# Fitting a nanobody to a phage tail assembly chaperone

A methionine stands out from one helix of this site, its long, greasy side chain flanked by a valine, an isoleucine and a positively charged arginine. It belongs to our target, phage tail assembly chaperone G from Clostridium tagluense, possibly just one domain of it. The binder is a 116-residue nanobody. Every structure and every verdict on binding here is computed, and nothing has been measured.

Target sequence: MKITLDFITGKDTEGEDIVIQKTFIAKVKSRSVRDAMTLISEVNFDNLTPSDLDKVVSFVTDVYGNKFTVDELYDGLGADLFMSTLTESVEGIINGVSSRLDTFPKE

Starting nanobody: EVQLVESGGGLVQAGGSLRLFCAASGFTSDVLLDAWLRQAPGKRREWVALITDDGYIDYADSVKDRFTISRDNAKNTVSLQMNSLKPEDTAIYFCARLTSGLRFLWGQGTQVTVSS

The predicted pose of the binder on its target:
């Protein structure tokens, strides 16, 4: 399972943001499905409160081993992709446990 | 359009067993998992067992080795075998189906009461 985030690393000579993209890979564990189920049982994804949103973002950050911060996750996704990316990440954890039995890259 | 209906609840003495059933009426696409959750009076609802669409199974620590979830795709049912029941297992038990978009379908619940 993977996620791509935008990072602002500075400004160019025109004053425009310099944006790079970083892709992170998560190894889905059986414990992650338990934590996803706990999250989903407590959170209404159709009507998220701000505290529920923080829970979802913190969960996704932890699944990626905290290789990026909660703030970097909030800032690294465009508003139009934010909720769909979070939803797909949680769904991918549930599906990915089953797929994990077959494949993770081990180069 | 899809309904989940629980059955099999009731009163049982501690150490006893019950088997809960969840029947789904109609077809559900994009199923991620089926689960059993429970809610005791004055407590938060908690999940107790799950089975993913491709057969991965897990349990809450409080019921592990006592409860067994199973699915019969031919009958479109999910079951929860509950053994070695304790008074703290007393709750309303809900069947739930999680679909794409993280949307839950809920049953109405069935009462399980375990007397000492």

Numbering runs sequentially along each chain, without an antibody scheme. At the start, the nanobody's Leu33, Leu37, Trp47, Leu50 and Phe104 gather around the target's Met37, while Asp58 forms a salt bridge with the target's Arg34.

In each round, a script makes replacements in the nanobody. The variant is compared with the parent sequence, the best design so far, and is carried forward only if it comes out ahead.

## Round 1: positions 56 and 102

What happens with Tyr56Thr and Leu102Met? Tyr56, in CDR2, rests on the target's Ser30, Val33 and Val97. Leu102, in CDR3, lies against the target's Phe45, Thr87, Val90 and Glu91.

The variant is expected to be a much weaker binder, and it cannot be placed reliably. Losing a ring and a branched side chain may loosen two nonpolar patches at once.

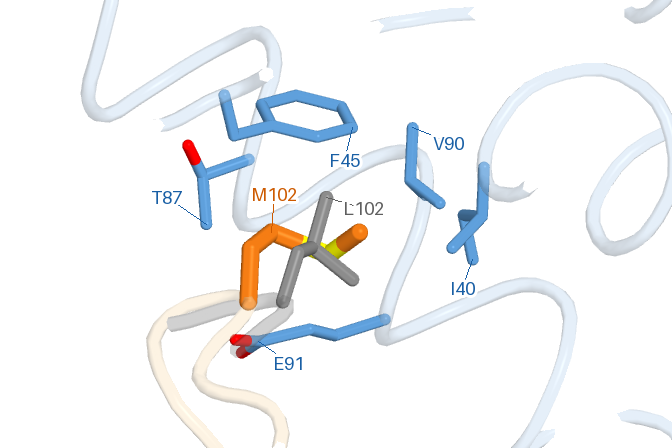
Leu102Met near the target's Phe45, Val90 and Glu91, with the old side chain gray, the new one orange and target residues blue. Each close-up shows one of several predicted models, with close polar atoms joined by dashes; the description keeps to bonds found in a majority of the models.

## Round 2: positions 56 and 100

How about Tyr56Phe with Ser100Arg? The first removes a hydroxyl from the same ring, and the second alters a CDR3 residue that only grazes the target's Glu91.

The prediction is essentially unchanged. Phe56 keeps the target's two valines but leaves Ser30, and Arg100 remains marginal. The hydroxyl seems dispensable.

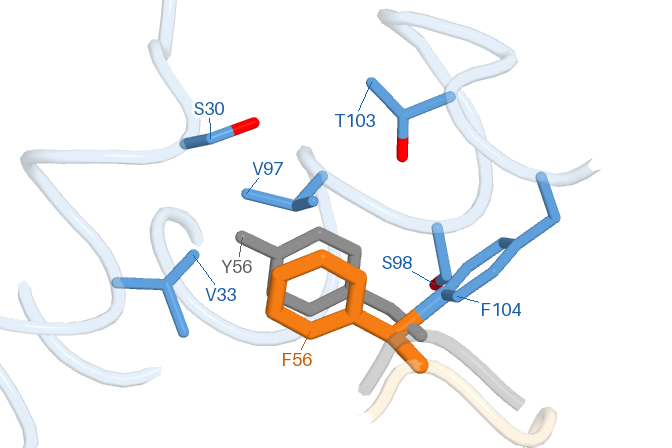
Tyr56Phe beside the target's Ser30, Val33 and Val97.

## Round 3: positions 50 and 103

What do Leu50Val and Arg103Lys do? Leu50, in CDR2, touches the target's Val33 and Met37, while Arg103, in CDR3, has no lasting partner.

The variant comes out level in the prediction. Val50 reaches only Met37, Lys103 stays free, and a few other nonpolar contacts slip. A somewhat shorter hydrophobic residue appears tolerable at 50.

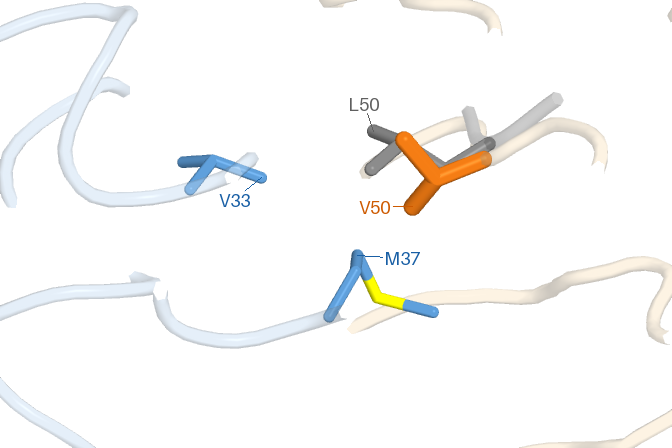
Leu50Val with the target's Val33 and Met37.

## Round 4: positions 54 and 58

What follows from Asp54Asn and Asp58Glu, both in CDR2? Asp54 just brushes the target's Ser98, and Asp58 pairs with the target's Arg34.

The modelled interaction gets stronger, and this becomes the parent sequence. Asn54 settles against Ser98 and hydrogen-bonds to the target's Asp102, while Glu58 keeps the salt bridge. Removing a negative charge near an aspartate may help, as may the longer reach at 58.

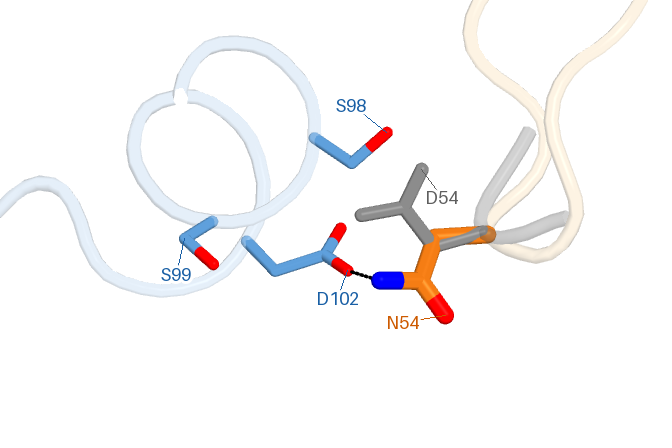
Asp54Asn near the target's Ser98, Ser99 and Asp102.

## Round 5: positions 56 and 100

Where do Tyr56His and Ser100Arg lead? Tyr56 now covers the target's Ser30, Val33, Val97 and Leu101, and Ser100 skims Glu91.

The predicted effect is positive, so both join the parent sequence. His56 keeps Ser30 and Val33, and the binder's Asn54 gains a hydrogen bond to the backbone of the target's Asn95. Arg100 is still marginal, so the smaller ring is the likelier contributor, perhaps by letting CDR2 settle differently.

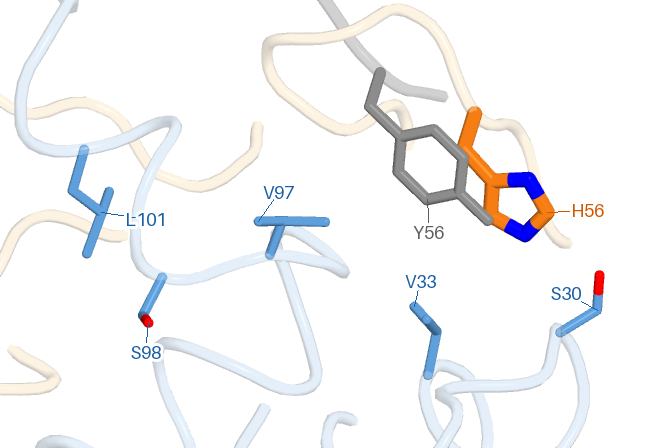
Tyr56His among the target's Ser30, Val33, Val97 and Leu101.

## Round 6: positions 32 and 58

What of Leu32Asn and Glu58Trp? Leu32, in CDR1, leans on the target's Glu91. Glu58 touches the target's Ser30 and pairs with Arg34.

This variant falls far behind in the prediction, with no trustworthy binding geometry. Tryptophan cannot form the salt bridge and may crowd the site, while asparagine offers less nonpolar surface than leucine.

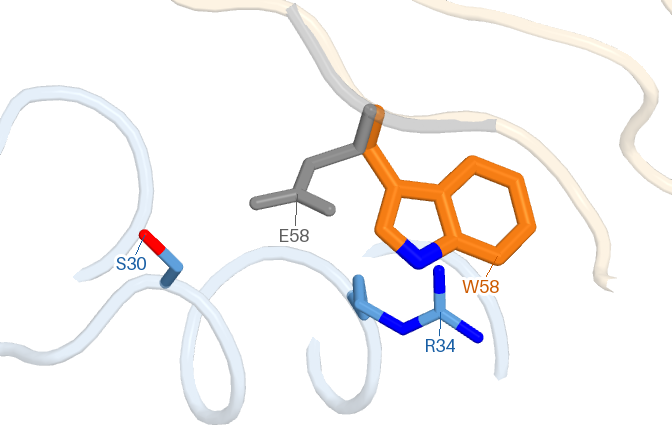
Glu58Trp laid onto the earlier design's pose, beside the target's Ser30 and Arg34.

## Round 7: positions 54, 98 and 100

How do Asn54Gly, Leu98His and Arg100Leu fare? Asn54 bonds to the backbone of the target's Asn95. In CDR3, Leu98 meets the target's Ile40 and Arg100 hardly reaches Glu91.

The modelled interaction gets much weaker, and the placement is uncertain. Glycine gives up the amide, and histidine brings a polar ring to a greasy contact. Either could be responsible.

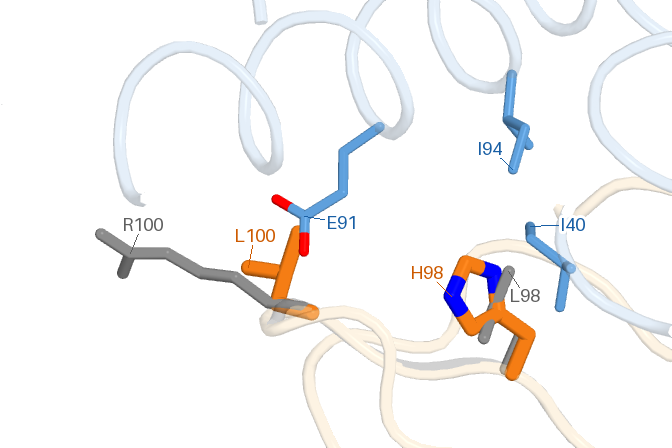
Leu98His and Arg100Leu near the target's Ile40, Glu91 and Ile94.

## Round 8: positions 31 and 58

What do Val31Ser and Glu58Ala bring? Val31, in CDR1, has no steady partner, whereas Glu58 engages the target's Ser30 and Arg34.

The predicted effect is strongly negative, and no dependable complex emerges. Alanine is too small to crowd anything, so the missing acid is a plausible cause shared with round 6.

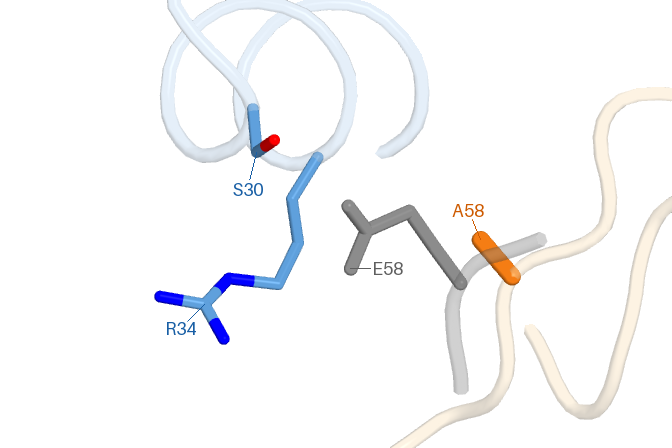
Glu58Ala facing the target's Ser30 and Arg34.

## Round 9: positions 50 and 56

What changes with Leu50Gly and His56Asn? Leu50 sits on the target's Met37, and His56 on its Ser30 and Val33.

A weaker binder is expected. The nanobody shifts, Gly50 scarcely reaches Met37, and Asn56 turns to the target's Ser98 and the backbone of Val97. The binder's Leu37 and Phe104 also leave Met37. A new hydrogen bond at 56 apparently cannot make up for the lost packing.

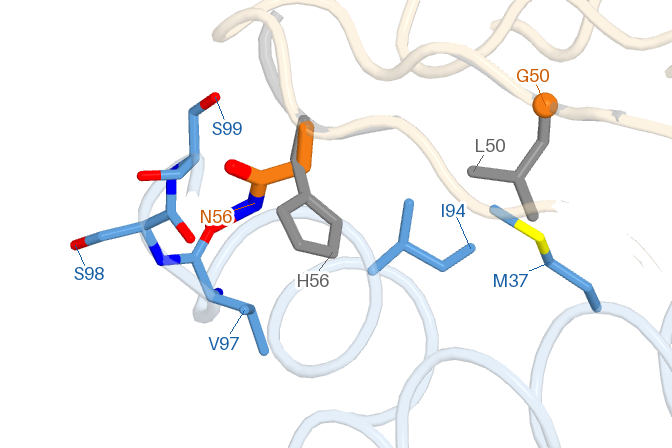
His56Asn and Leu50Gly near the target's Met37, Val97 and Ser98, with the old binder laid onto the new pose.

## Round 10: positions 100, 102 and 104

How does CDR3 take Arg100Lys, Leu102Tyr and Phe104Leu? Arg100 is peripheral, Leu102 occupies the patch by the target's Phe45, and Phe104 spans the target's Met37 and Ile40.

The variant comes out far behind in the prediction. Lys100 stays peripheral and Tyr102 keeps leucine's partners, adding a backbone hydrogen bond to Glu91. But Leu104 loses Met37, and the binder's Asn54 and His56 lose their hold, suggesting that the reshaped loop disturbs CDR2.

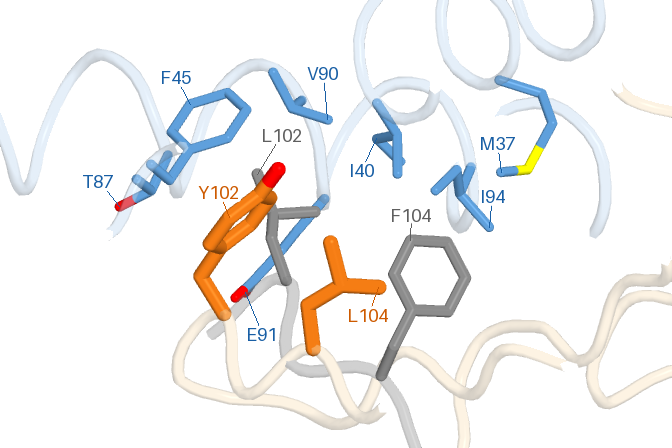
Leu102Tyr and Phe104Leu with the target's Met37, Ile40, Phe45 and Glu91.

## Round 11: positions 30, 98 and 102

And Asp30Gly, Leu98Val and Leu102Ile? Asp30, in CDR1, has no regular contact. Leu98 touches the target's Ile40, and Leu102 its Phe45, Thr87, Val90 and Glu91.

This is expected to be a stronger binder, and all three enter the parent sequence. Gly30 stays free, Val98 keeps Ile40, and Ile102 trades Thr87 for Ile40. The binder's Glu58 also gains a hydrogen bond to the target's Ser30. The two β-branched residues may fit more snugly around Ile40, though no replacement is tested alone.

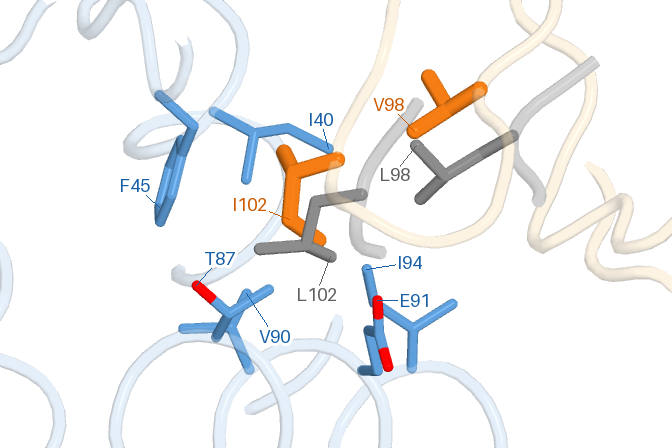
Leu102Ile and Leu98Val by the target's Ile40, Phe45 and Val90.

## Round 12: positions 58 and 104

What results from Glu58Thr and Phe104Val? Glu58 bonds to the target's Ser30 and Arg34 and touches Val33, while Phe104 covers the target's Met37 and Ile40.

The modelled interaction weakens sharply. Thr58 merely rests against Arg34, and Val104 only grazes Ile40. Losing both the charge pair and the ring probably undermines two separate anchors.

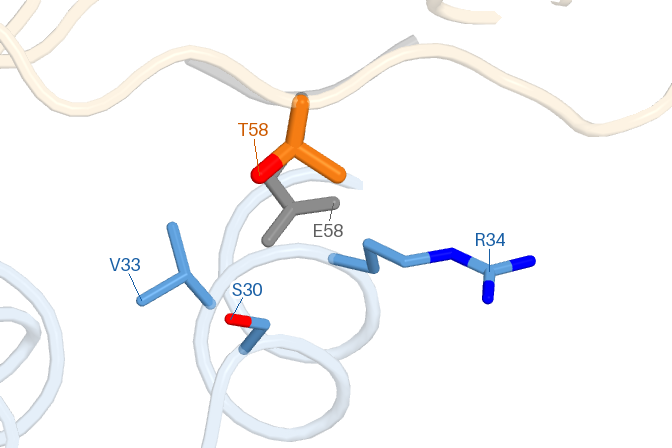
Glu58Thr beside the target's Ser30, Val33 and Arg34.

## Round 13: positions 30 and 102

What about Gly30Gln and Ile102Val? Gly30 has no steady partner, and Ile102 reaches the target's Ile40, Phase-adjacent residues aside, Phe45, Val90 and Glu91.

The predicted effect is negative. Gln30 finds no partner either, while Val102 loses Val90 and Glu91. Valine, one carbon smaller, seems too short to bridge the two helices.

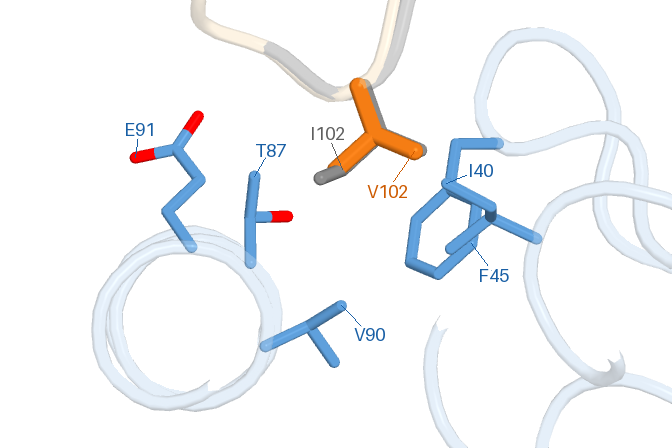
Ile102Val among the target's Ile40, Phe45, Val90 and Glu91.

## Round 14: positions 35, 56 and 101

How do Ala35Phe, His56Thr and Gly101Arg play out? Ala35, in CDR1, touches the target's Met37, and His56 its Ser30, Val33 and Val97. The backbone of Gly101, in CDR3, hydrogen-bonds to the target's Glu91.

A far weaker binder is expected, with no reliable placement. Large side chains may not fit where two tiny ones sit so close to the target, and the ring at 56 is gone too.

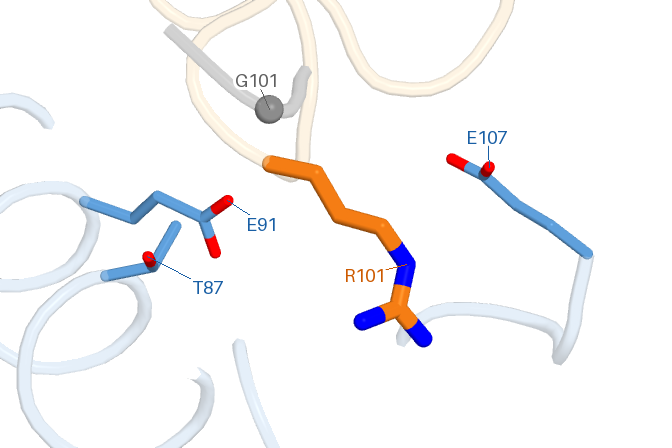
Gly101Arg near the target's Thr87, Glu91 and Glu107.

## Round 15: positions 56, 99 and 104

What comes of His56Tyr, Thr99Ile and Phe104Leu? His56 lies on the target's Ser30, Val33 and Val97, Thr99 in CDR3 is free, and Phe104 meets the target's Met37 and Ile40.

The variant comes out behind in the prediction. Tyr56 adds the target's Leu101 and Ile99 stays free, but Glu58 lets go of the target's Ser30 and Leu104 again misses Met37. Those losses plausibly outweigh the larger ring's extra contact.

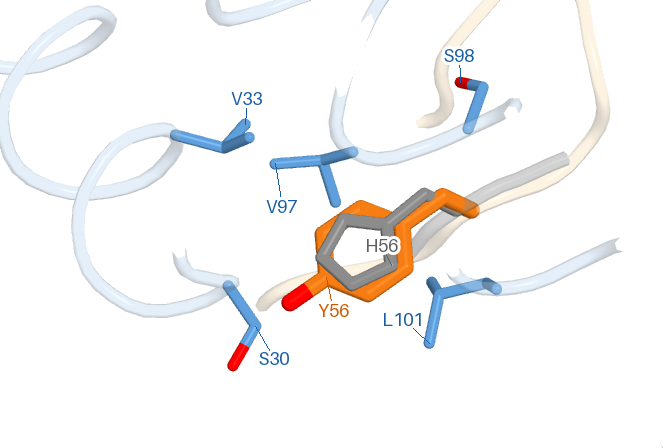
His56Tyr with the target's Ser30, Val33, Val97 and Leu101.

## Round 16: positions 33 and 56

What do Leu33Phe and His56Asn do together? Leu33, in CDR1, lies between the target's Met37 and Ile94, and His56 rests on the target's Ser30, Val33 and Val97.

The predicted effect is large and negative. The nanobody moves, and Asn56 bonds to the Val97 backbone as in round 9. Phe33 adds the target's Ile40, but Val98 loses it and Phe104 loses Met37, so the new ring may be displacing its neighbours.

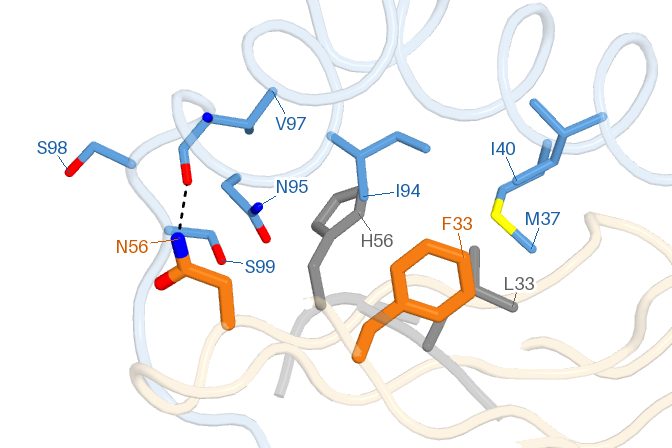
Leu33Phe and His56Asn near the target's Met37, Ile40, Ile94 and Val97.

## Round 17: positions 50 and 56

Where do Leu50Trp and His56Thr leave us? Both old residues touch the target's Val33, with Leu50 also on Met37 and His56 on Ser30 and Val97.

The modelled interaction gets far weaker. Trp50 keeps leucine's partners, but Thr56 holds nothing steadily. Hydrogen bonds from Trp47 to the target's Thr38 and from Glu58 to its Ser30 disappear. Tryptophan may prop the surfaces apart, and threonine may be too short.

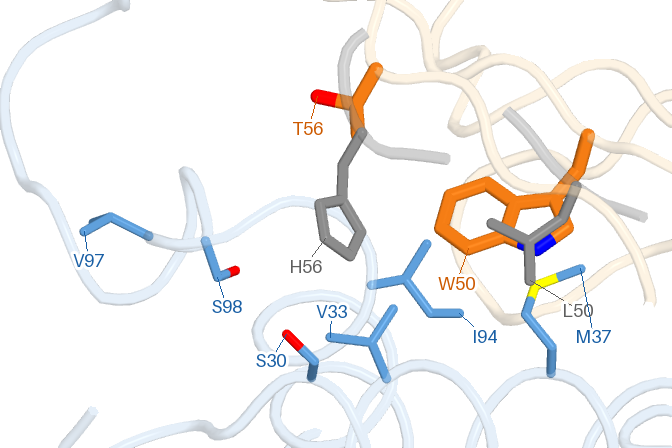
Leu50Trp and His56Thr beside the target's Val33, Met37 and Val97.

## Round 18: positions 58 and 102

What if Glu58Asp and Ile102Leu restore two starting residues? Glu58 engages the target's Ser30, Val33 and Arg34, and Ile102 its Ile40, Phe45, Val90 and Glu91.

The prediction puts this variant behind. Leu102 keeps all those partners and adds Thr87, but Asp58 touches only Arg34, without a salt bridge. That makes the shorter acid the likelier cause.

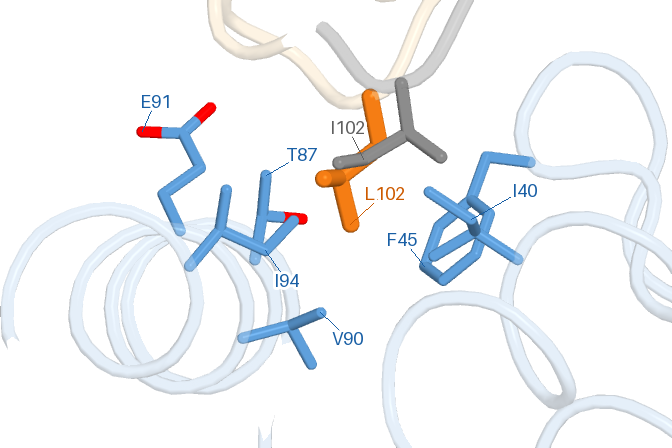
Ile102Leu among the target's Ile40, Phe45, Thr87 and Val90.

## Round 19: positions 58 and 101

And Glu58Asp with Gly101Ala? Glu58 bonds to the target's Ser30 and Arg34, and the Gly101 backbone to the target's Glu91.

The variant is expected to be a weaker binder. Ala101 keeps the backbone bond and Asp58 the salt bridge, and the framework's Arg44 pairs with the target's Glu42. Yet Ser30 and Val33 are again out of reach, suggesting that length matters at 58 as well as charge.

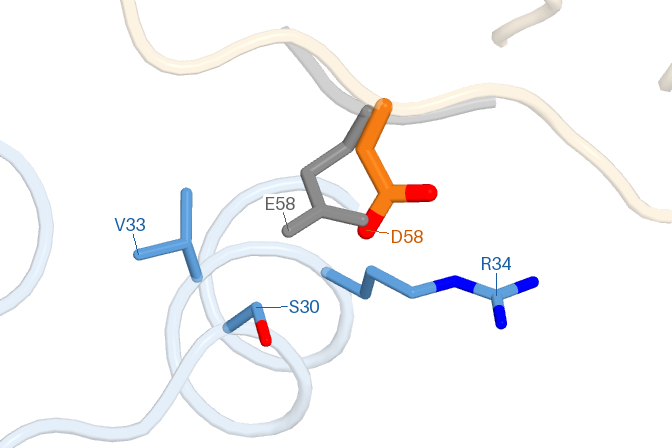
Glu58Asp facing the target's Ser30, Val33 and Arg34.

## What the predictions favor

The best design is the parent sequence from round 11, carrying Asp30Gly, Asp54Asn, Tyr56His, Asp58Glu, Leu98Val, Ser100Arg and Leu102Ile. It is expected to be a much stronger binder than the start, although its predicted interface is only moderately certain.

Final nanobody: EVQLVESGGGLVQAGGSLRLFCAASGFTSGVLLDAWLRQAPGKRREWVALITDNGHIEYADSVKDRFTISRDNAKNTVSLQMNSLKPEDTAIYFCARVTRGIRFLWGQGTQVTVSS

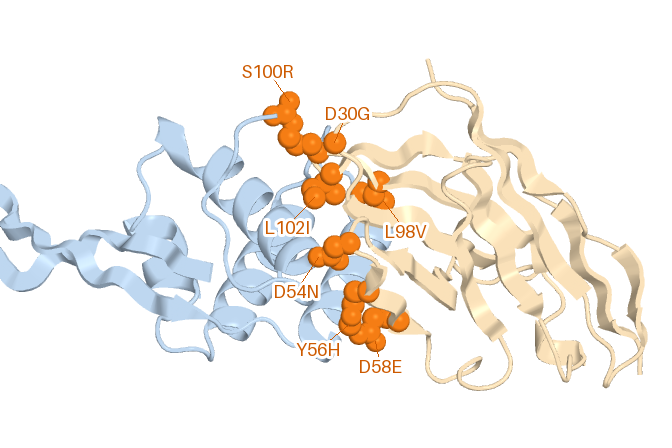
The final complex, with the target pale blue, the binder pale orange and side chains that differ from the start as orange spheres.

Because replacements always come in groups, each preference is an inference. Around the target's Met37 and Ile40, the predictions favor a nonpolar cluster: leucine at binder position 33, alanine at 35, leucine or valine at 50, valine at 98 and phenylalanine at 104, supported by the framework's Leu37 and Trp47. Isoleucine at 102 extends it to the target's Phe45 and Val90, and the backbone of Gly101 bonds to the target's Glu91.

In CDR2, they favor glutamate at 58, long enough to reach both Arg34 and Ser30 of the target. Position 56 does best with a ring, preferably histidine, against the target's Val33, and position 54 with a neutral amide near the target's Asn95.

The predictions argue against removing the acid at 58 or the rings at 56 and 104, and against glycine at 50 or histidine at 98. They also discourage extra bulk at 33, 35, 50, 101 and 102, where a larger side chain can keep its own contacts while its neighbours lose theirs.